# A minibinder against a Corynebacterium universal stress protein

The starting design is a 93-residue minibinder that lays one strand along a strand of its target, a universal stress protein from Corynebacterium, and rests a helix against a neighbouring target helix. Every structure and binding effect described here is computed, and none is measured.

Target sequence: MLSYNVIAVGTDGSQTSMRAVRSAASMARAYDATLIIVSAFYNHSGSMLGAPNSEDARVPVVSEEMSESFLSNAAEIAHGEGAKRIEIIAKSGDPVNSLLEVGKDYDVDMFVVGNKGIHSVRGRVFGSVATELTRKAHADVVVVNTTD

Starting binder: HRRAGDIVIERNREIEGDPTGDDIIRAAIREFREEDEAAREAARPRGEDLSEDESPLREFILNIRARRRGEESVFTMRLRKEGRDLIVRILLQ

Backbone model:
């Protein structure tokens, strides 16, 4: 029988990513696992100035404060689902690399990702990274259907 | 002269009312950020510029005892920076 001790999930603040957080929290409760919630942000000043494509300028650059807000909300959702041990991490950088680093540093044995994501003009957001995690991660990857 | 990452701050709060977990976590992060900035300001007069990968705070610990209708709830949050990353460990009892 499979057992999991450390489950990781990413959030970009979207309702889609929060549905993945809710599922991950429910699994963490079921396995009595620690849940780690990760949000990635850009803190490079050039990225803020670099919103050079005017059509894509309406896509917000995720700031450190925004990622912290996403994480606070996600943690409350996870607590409501019954997760007992919650860790939230705001990481500077790319979402895929952020999840992989957490996986290594915390000995994550399951990643939870959605099957649909929101892409920024400059990179990927959580929920769209299932293929890269499946290829690169040394942990199980659970894909949660977040489409309607 | 002070080494980065040597400071540990522990705060204890007692509150009444019914704050949400979201409210408590947001407040903890705000308080941590304020303490980190204050420590950075204290370092600047000596010509010491800390990089974004350096924080004067090793850890900020916030223990909250909330009383509601005579019942007590305890929240422990441990906040730290590792490089540019913020890490918050949350224990709810």
């Amino acid at each position: 029988m499979l057992s999991y001790n450390v489950i990781a999930v990413g959030t970009d603040g979207s309702q889609t990513s929060m549905r993945a957080v809710r599922s991950a929290a429910s699994m963490a409760r079921a396995y009595d696992a620690t849940l780690i919630i990760v949000s990635a942000f850009y803190n490079h000043s050039g990225s803020m100035l670099g919103a050079p494509n005017s059509e894509d300028a309406r896509v917000p650059v995720v700031s450190e404060e925004m990622s912290e807000s996403f994480l606070s909300n996600a943690a409350e959702i996870a607590h409501g689902e019954g997760a007992k041990r919650i860790e939230i991490i705001a990481k500077s950088g790319d979402p895929v690399n952020s999840l992989l680093e957490v996986g290594k540093d915390y000995d994550v044995d399951m990643f939870v990702v959605g099957n649909k994501g929101i892409h920024s003009v400059r990179g990927r957001v959580f929920g769209s990274v299932a293929t890269e995690l499946t290829r690169k991660a040394h942990a199980d990857v659970v894909v949660v259907n977040t489409t309607d | 002269h002070r080494r980065a990452g040597d400071i540990v701050i522990e705060r204890n709060r007692e509150i009444e009312g019914d704050p949400t977990g979201d409210d408590i976590i947001r407040a903890a992060i705000r308080e941590f950020r304020e303490e980190d900035e204050a420590a950075r300001e204290a370092a600047r007069p000596r010509g010491e510029d800390l990089s974004e990968d350096e924080s004067p705070l090793r850890e900020f610990i916030l223990n909250i005892r909330a009383r509601r209708r005579g019942e007590e709830s305890v929240f422990t949050m441990r906040l730290r920076k590792e490089g540019r990353d913020l890490i918050v460990r949350i224990l709810l009892q």

On the binder's fourth strand, L86, V88 and I90 form backbone hydrogen bonds with target A90, I88 and I86, respectively. On its first helix, D22, I25, R26, I29 and R33 face the target stretch from E68 to E76. Each mutant is made from, and compared with, the incumbent, the best design so far.

## The paired strand and the helix beside it

What does L86→I do to the binder's predicted affinity? It lowers it sharply. Besides pairing with target A90, the leucine leans against target E68, whereas the mutant cannot be placed reliably. Isoleucine has the same size but branches closer to the backbone, so shape probably matters here.

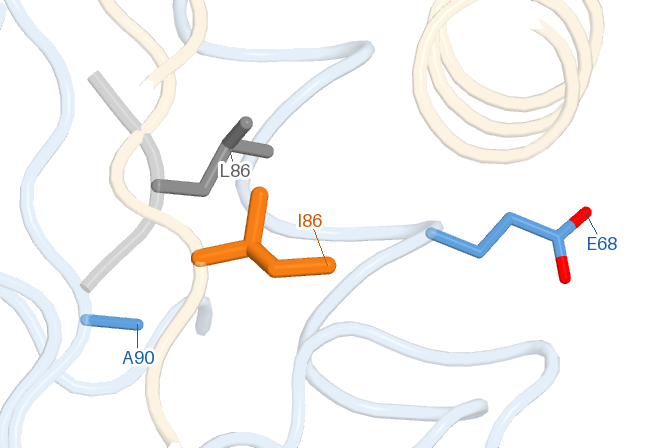
Binder L86→I near target E68 and A90, with the old side chain gray, the new one orange and target residues blue. Here and below, any dashes link polar atoms that lie close in one sampled model; some don't hold up in repeat predictions, and the text doesn't count them.

Is D85→Q worth making if we want tighter binding? No, it is predicted to bind far worse. Binder D85 forms a salt bridge with target K91 and a hydrogen bond to the backbone of target S92. Glutamine can hydrogen-bond but is longer and uncharged, which may explain why this mutant finds no convincing fit.

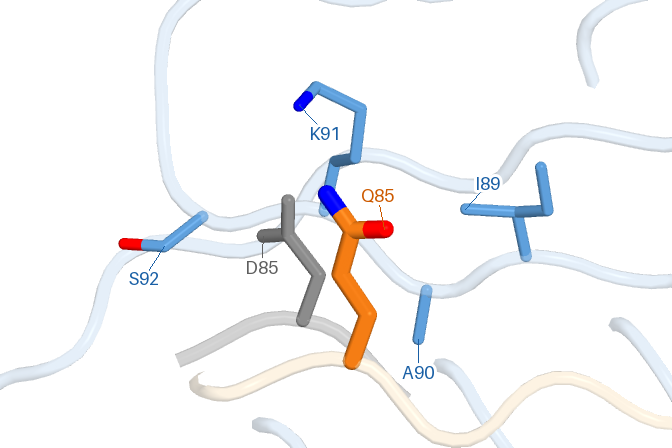
Binder D85→Q beside target I89, A90, K91 and S92.

How does I29→Y affect binding strength? Computed strength decreases. The isoleucine, on the first helix, touches target E68, and with tyrosine the binder's position becomes uncertain. The larger ring may crowd the space between the helices.

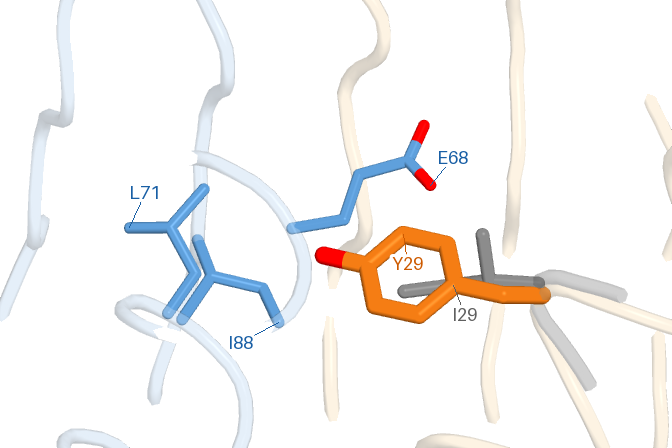
Binder I29→Y with target E68, L71 and I88.

If the incumbent acquires V88→Y, which way does binding move? Steeply downward, by prediction. The valine sits midway along the paired strand, meeting target I88 through both backbone and side chain. No dependable complex emerges with tyrosine, perhaps because its bulk holds the strands apart.

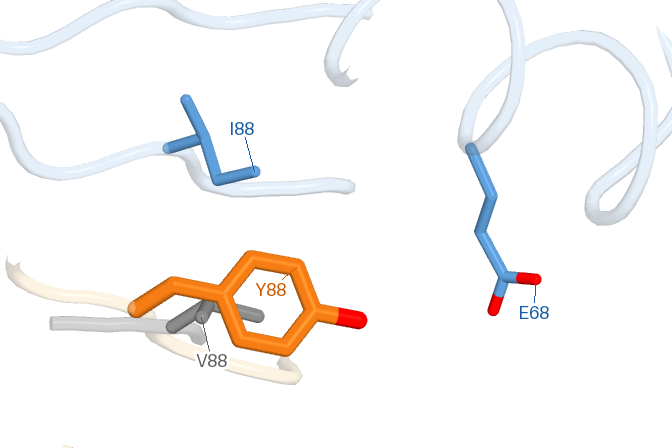
Binder V88→Y near target E68 and I88.

Is the binder better or worse after I90→F? It is expected to bind worse. The isoleucine pairs with target I86 and nestles against target I88, while the mutant has no settled placement. Phenylalanine is also hydrophobic, so the difficulty is plausibly its broad, rigid ring.

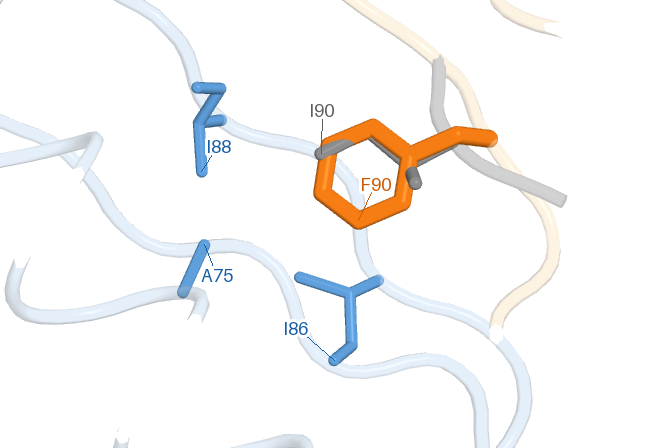
Binder I90→F among target A75, I86 and I88.

What should L86→W with V88→H do to complex formation? It is predicted to be strongly disfavoured. The original residues pair with target A90 and I88, and the mutant yields no trustworthy contacts to compare. Two rings may overfill this stretch, though we cannot divide the blame between them.

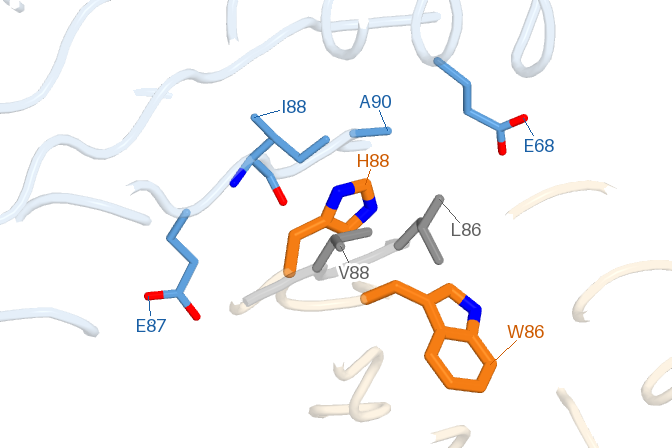
Binder L86→W and V88→H, laid onto the earlier design's pose, with target E68, E87, I88 and A90.

What do R26→F and I29→V together do to affinity? They lower the computed affinity greatly. Binder R26 hydrogen-bonds to target S69 and binder I29 meets target E68, but the mutant's docking is unresolved. Phenylalanine cannot make that hydrogen bond and valine has less reach, so either could contribute.

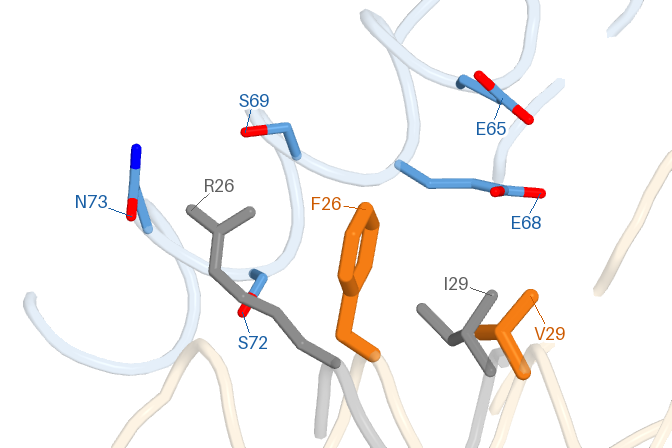
Binder R26→F and I29→V facing target E65, E68, S69, S72 and N73.

Is V88→L worth synthesizing for a tighter complex? No, predicted binding is much weaker. The valine's hold on target I88 gives way to an uncertain arrangement, although leucine adds only one carbon. Tyrosine, histidine and leucine are all larger than valine and lack its strand-favouring β-branch, suggesting that this position needs a compact, branched side chain.

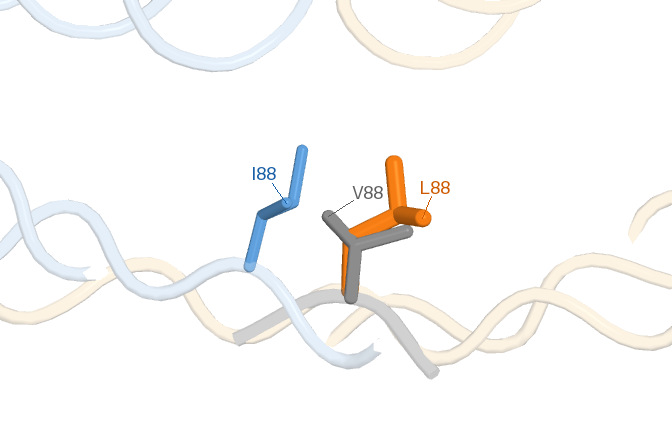
Binder V88→L beside target I88.

What is the impact of D85→I on binding strength? Modelled strength falls a long way. Isoleucine can neither bridge to target K91 nor offer a side-chain hydrogen bond to target S92, and no clear binding mode emerges. As with glutamine, losing the short, charged side chain is a likely cause. The starting design remains the incumbent.

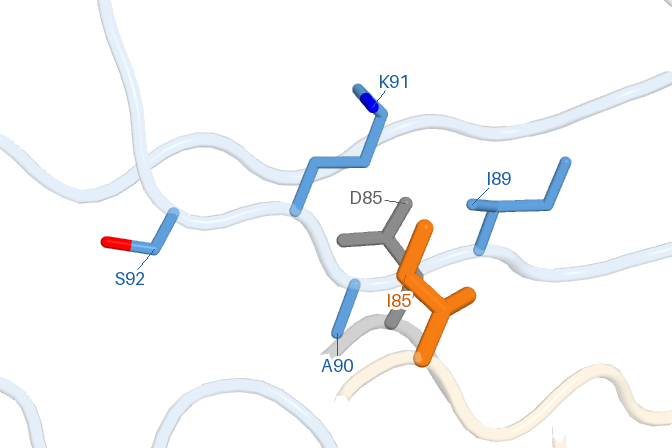
Binder D85→I with target I89, A90, K91 and S92.

## The two ends of the paired strand

Suppose the incumbent takes on L92→F: where does binding go? Strongly upward, by prediction. The leucine, near the binder's C-terminus, touches target H79. Phenylalanine keeps that contact, reaches target I86 and adds a backbone hydrogen bond with target K84. Elsewhere, binder L91 now meets target R85, and binder R84 hydrogen-bonds to target H44. The ring probably fills the space between the target's helix and strand, securing a longer pairing. This mutant becomes the incumbent.

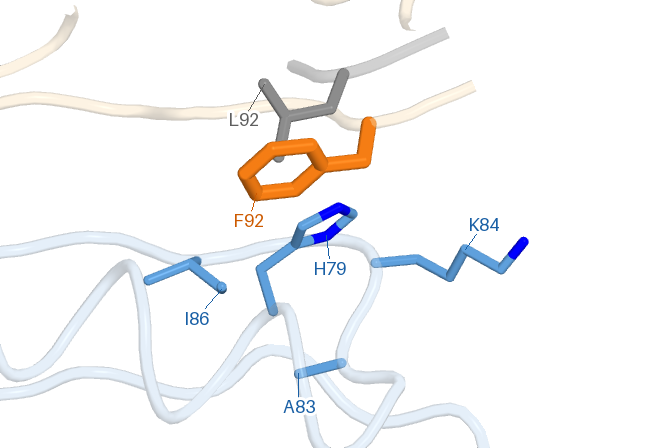
Binder L92→F among target H79, A83, K84 and I86.

Does E52→D with L91→K bind better or worse than this incumbent? Far worse, according to the computation. Binder E52 lies in a loop without lasting target contact, while L91 lies against target R85. The mutant cannot be positioned with confidence. Lysine may repel that arginine, but the loop substitution's share is unknown.

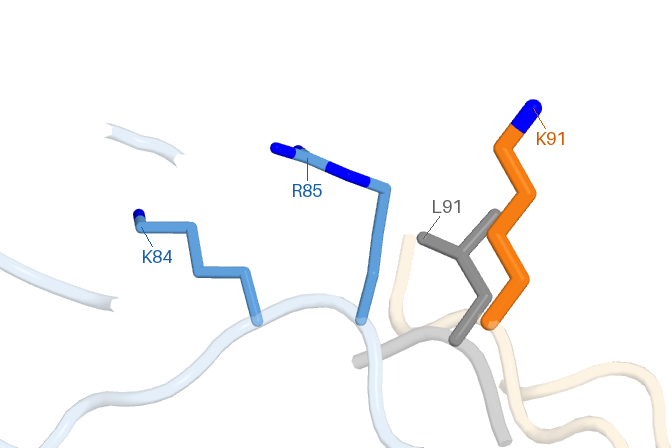
Binder L91→K beside target K84 and R85.

How should R84→S with D85→M affect complex formation? It is predicted to be disfavoured. In the loop before the strand, serine gives up the arginine's hydrogen bond to target H44 and only grazes target F41, E64, A90 and S92. Methionine rests against target I89 and K91 but loses the aspartate's salt bridge and hydrogen bond. Nonpolar contact seems a poor replacement for these polar links, though neither substitution is tested alone.

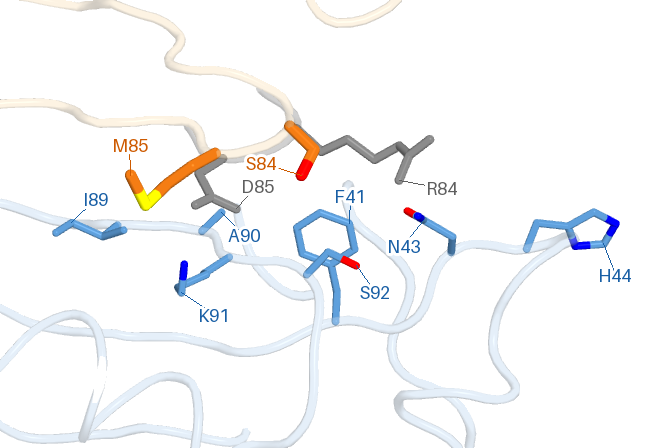
Binder R84→S and D85→M with target residues including F41, H44, I89, K91 and S92.

What does F92→W do to affinity? It lowers the predicted affinity. Tryptophan still touches target H79 and I86 and adds A75, but the backbone hydrogen bond to target K84 disappears. Binder I90 gains contact with target I88, while binder L91 leaves target R85, binder R84 loses its bond to target H44, and binder D22 no longer presses against target E76. The larger ring may pry the strand's end loose, so phenylalanine appears to be the best-fitting size of the three, and it stays.

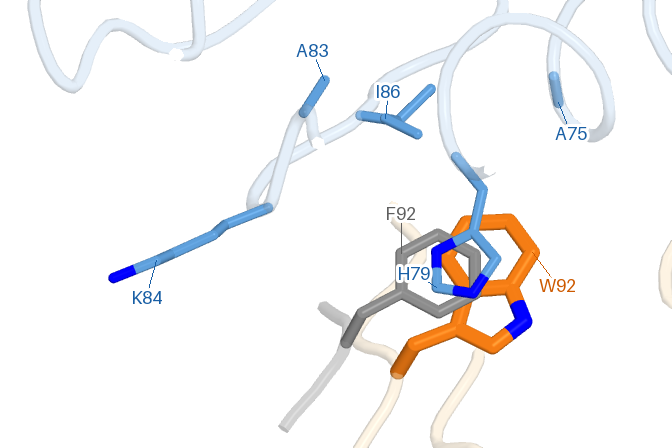
Binder F92→W among target A75, H79, A83, K84 and I86.

## The ends of the first helix

Is D22→A worth making for tighter binding? Yes, it is predicted to bind better. The aspartate hydrogen-bonds to target S72 and the backbone of target N73, but it also holds a negative charge near target E76. Alanine gives up those bonds while still touching S72 and E76 and keeping a backbone hydrogen bond to E76. Binder R26 trades close contact with target S69 for a hydrogen bond to N73, and binder R84 loses its bond to target H44. Relief from charge repulsion plausibly outweighs the losses, and A22 joins F92 in the incumbent.

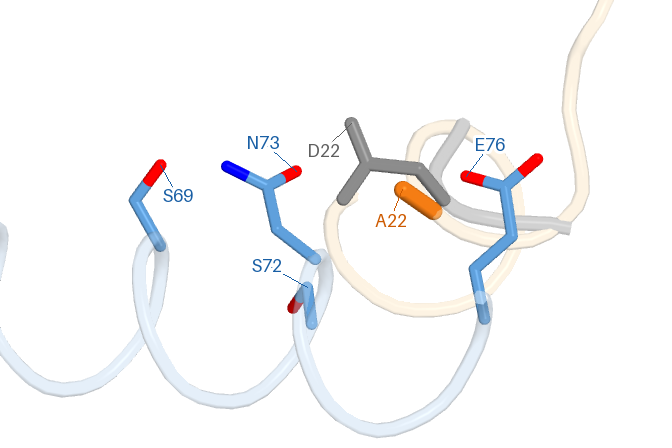
Binder D22→A facing target S69, S72, N73 and E76.

What effect do G21→L and D36→L have on binding strength? Computed strength increases. Glycine only brushes target E76, whereas leucine at 21 settles against target E76 and H79. Binder R80 also gains a hydrogen bond to target Y106. Binder position 36 has no persistent target contact before or after. The added packing is an attractive explanation, but either leucine could also stabilize the helix, so the credit belongs to the pair. Both are carried forward.

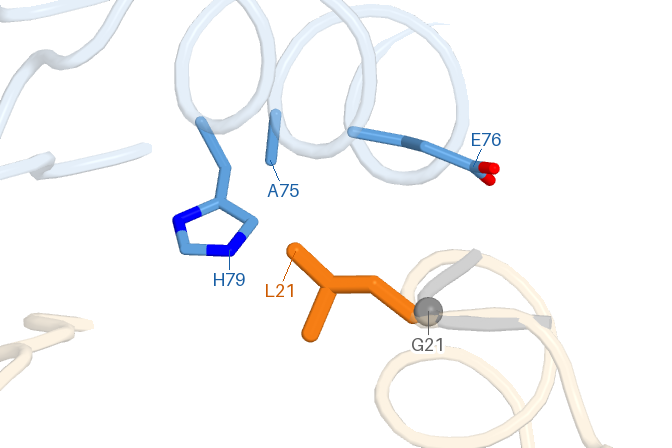
Binder G21→L beside target A75, E76 and H79.

## The whole interface

The best design overall carries G21→L, D22→A, D36→L and L92→F. It is predicted to bind far better than the start, with a confidently modelled interface.

Final binder: HRRAGDIVIERNREIEGDPTLADIIRAAIREFREELEAAREAARPRGEDLSEDESPLREFILNIRARRRGEESVFTMRLRKEGRDLIVRILFQ

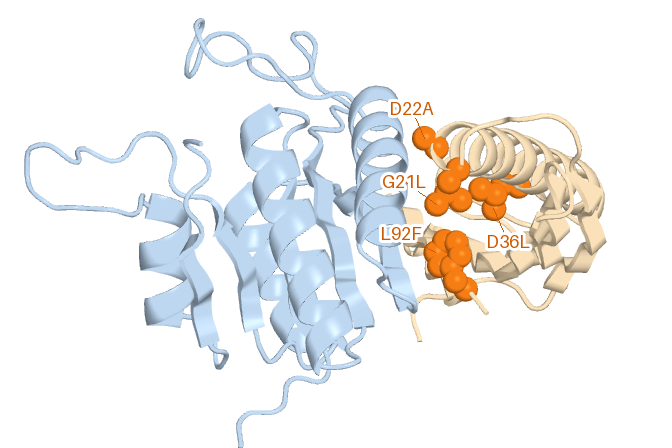
The final complex, with the target pale blue, the binder pale orange and the side chains that differ from the start as orange spheres.

What, then, does this target want? The predictions favour a binder strand paired along target K84 to A90, with leucine at binder position 86, valine at 88 and isoleucine at 90. They favour aspartate at 85, opposite target K91, and phenylalanine at 92, against target H79 and I86. On the helix, they favour a small, neutral residue at 22 and isoleucine at 29, along with the leucine pair at 21 and 36. Binder R33, R80, K81 and R89 form modelled salt bridges with the target's glutamates, although no mutant tests them.

The same predictions argue against rings at binder positions 29, 88 and 90, altered branching at 86 or 88, tryptophan at 92 and removal of the charge at 85. They also suggest keeping negative charge away from target E76 and, less certainly, positive charge away from target R85.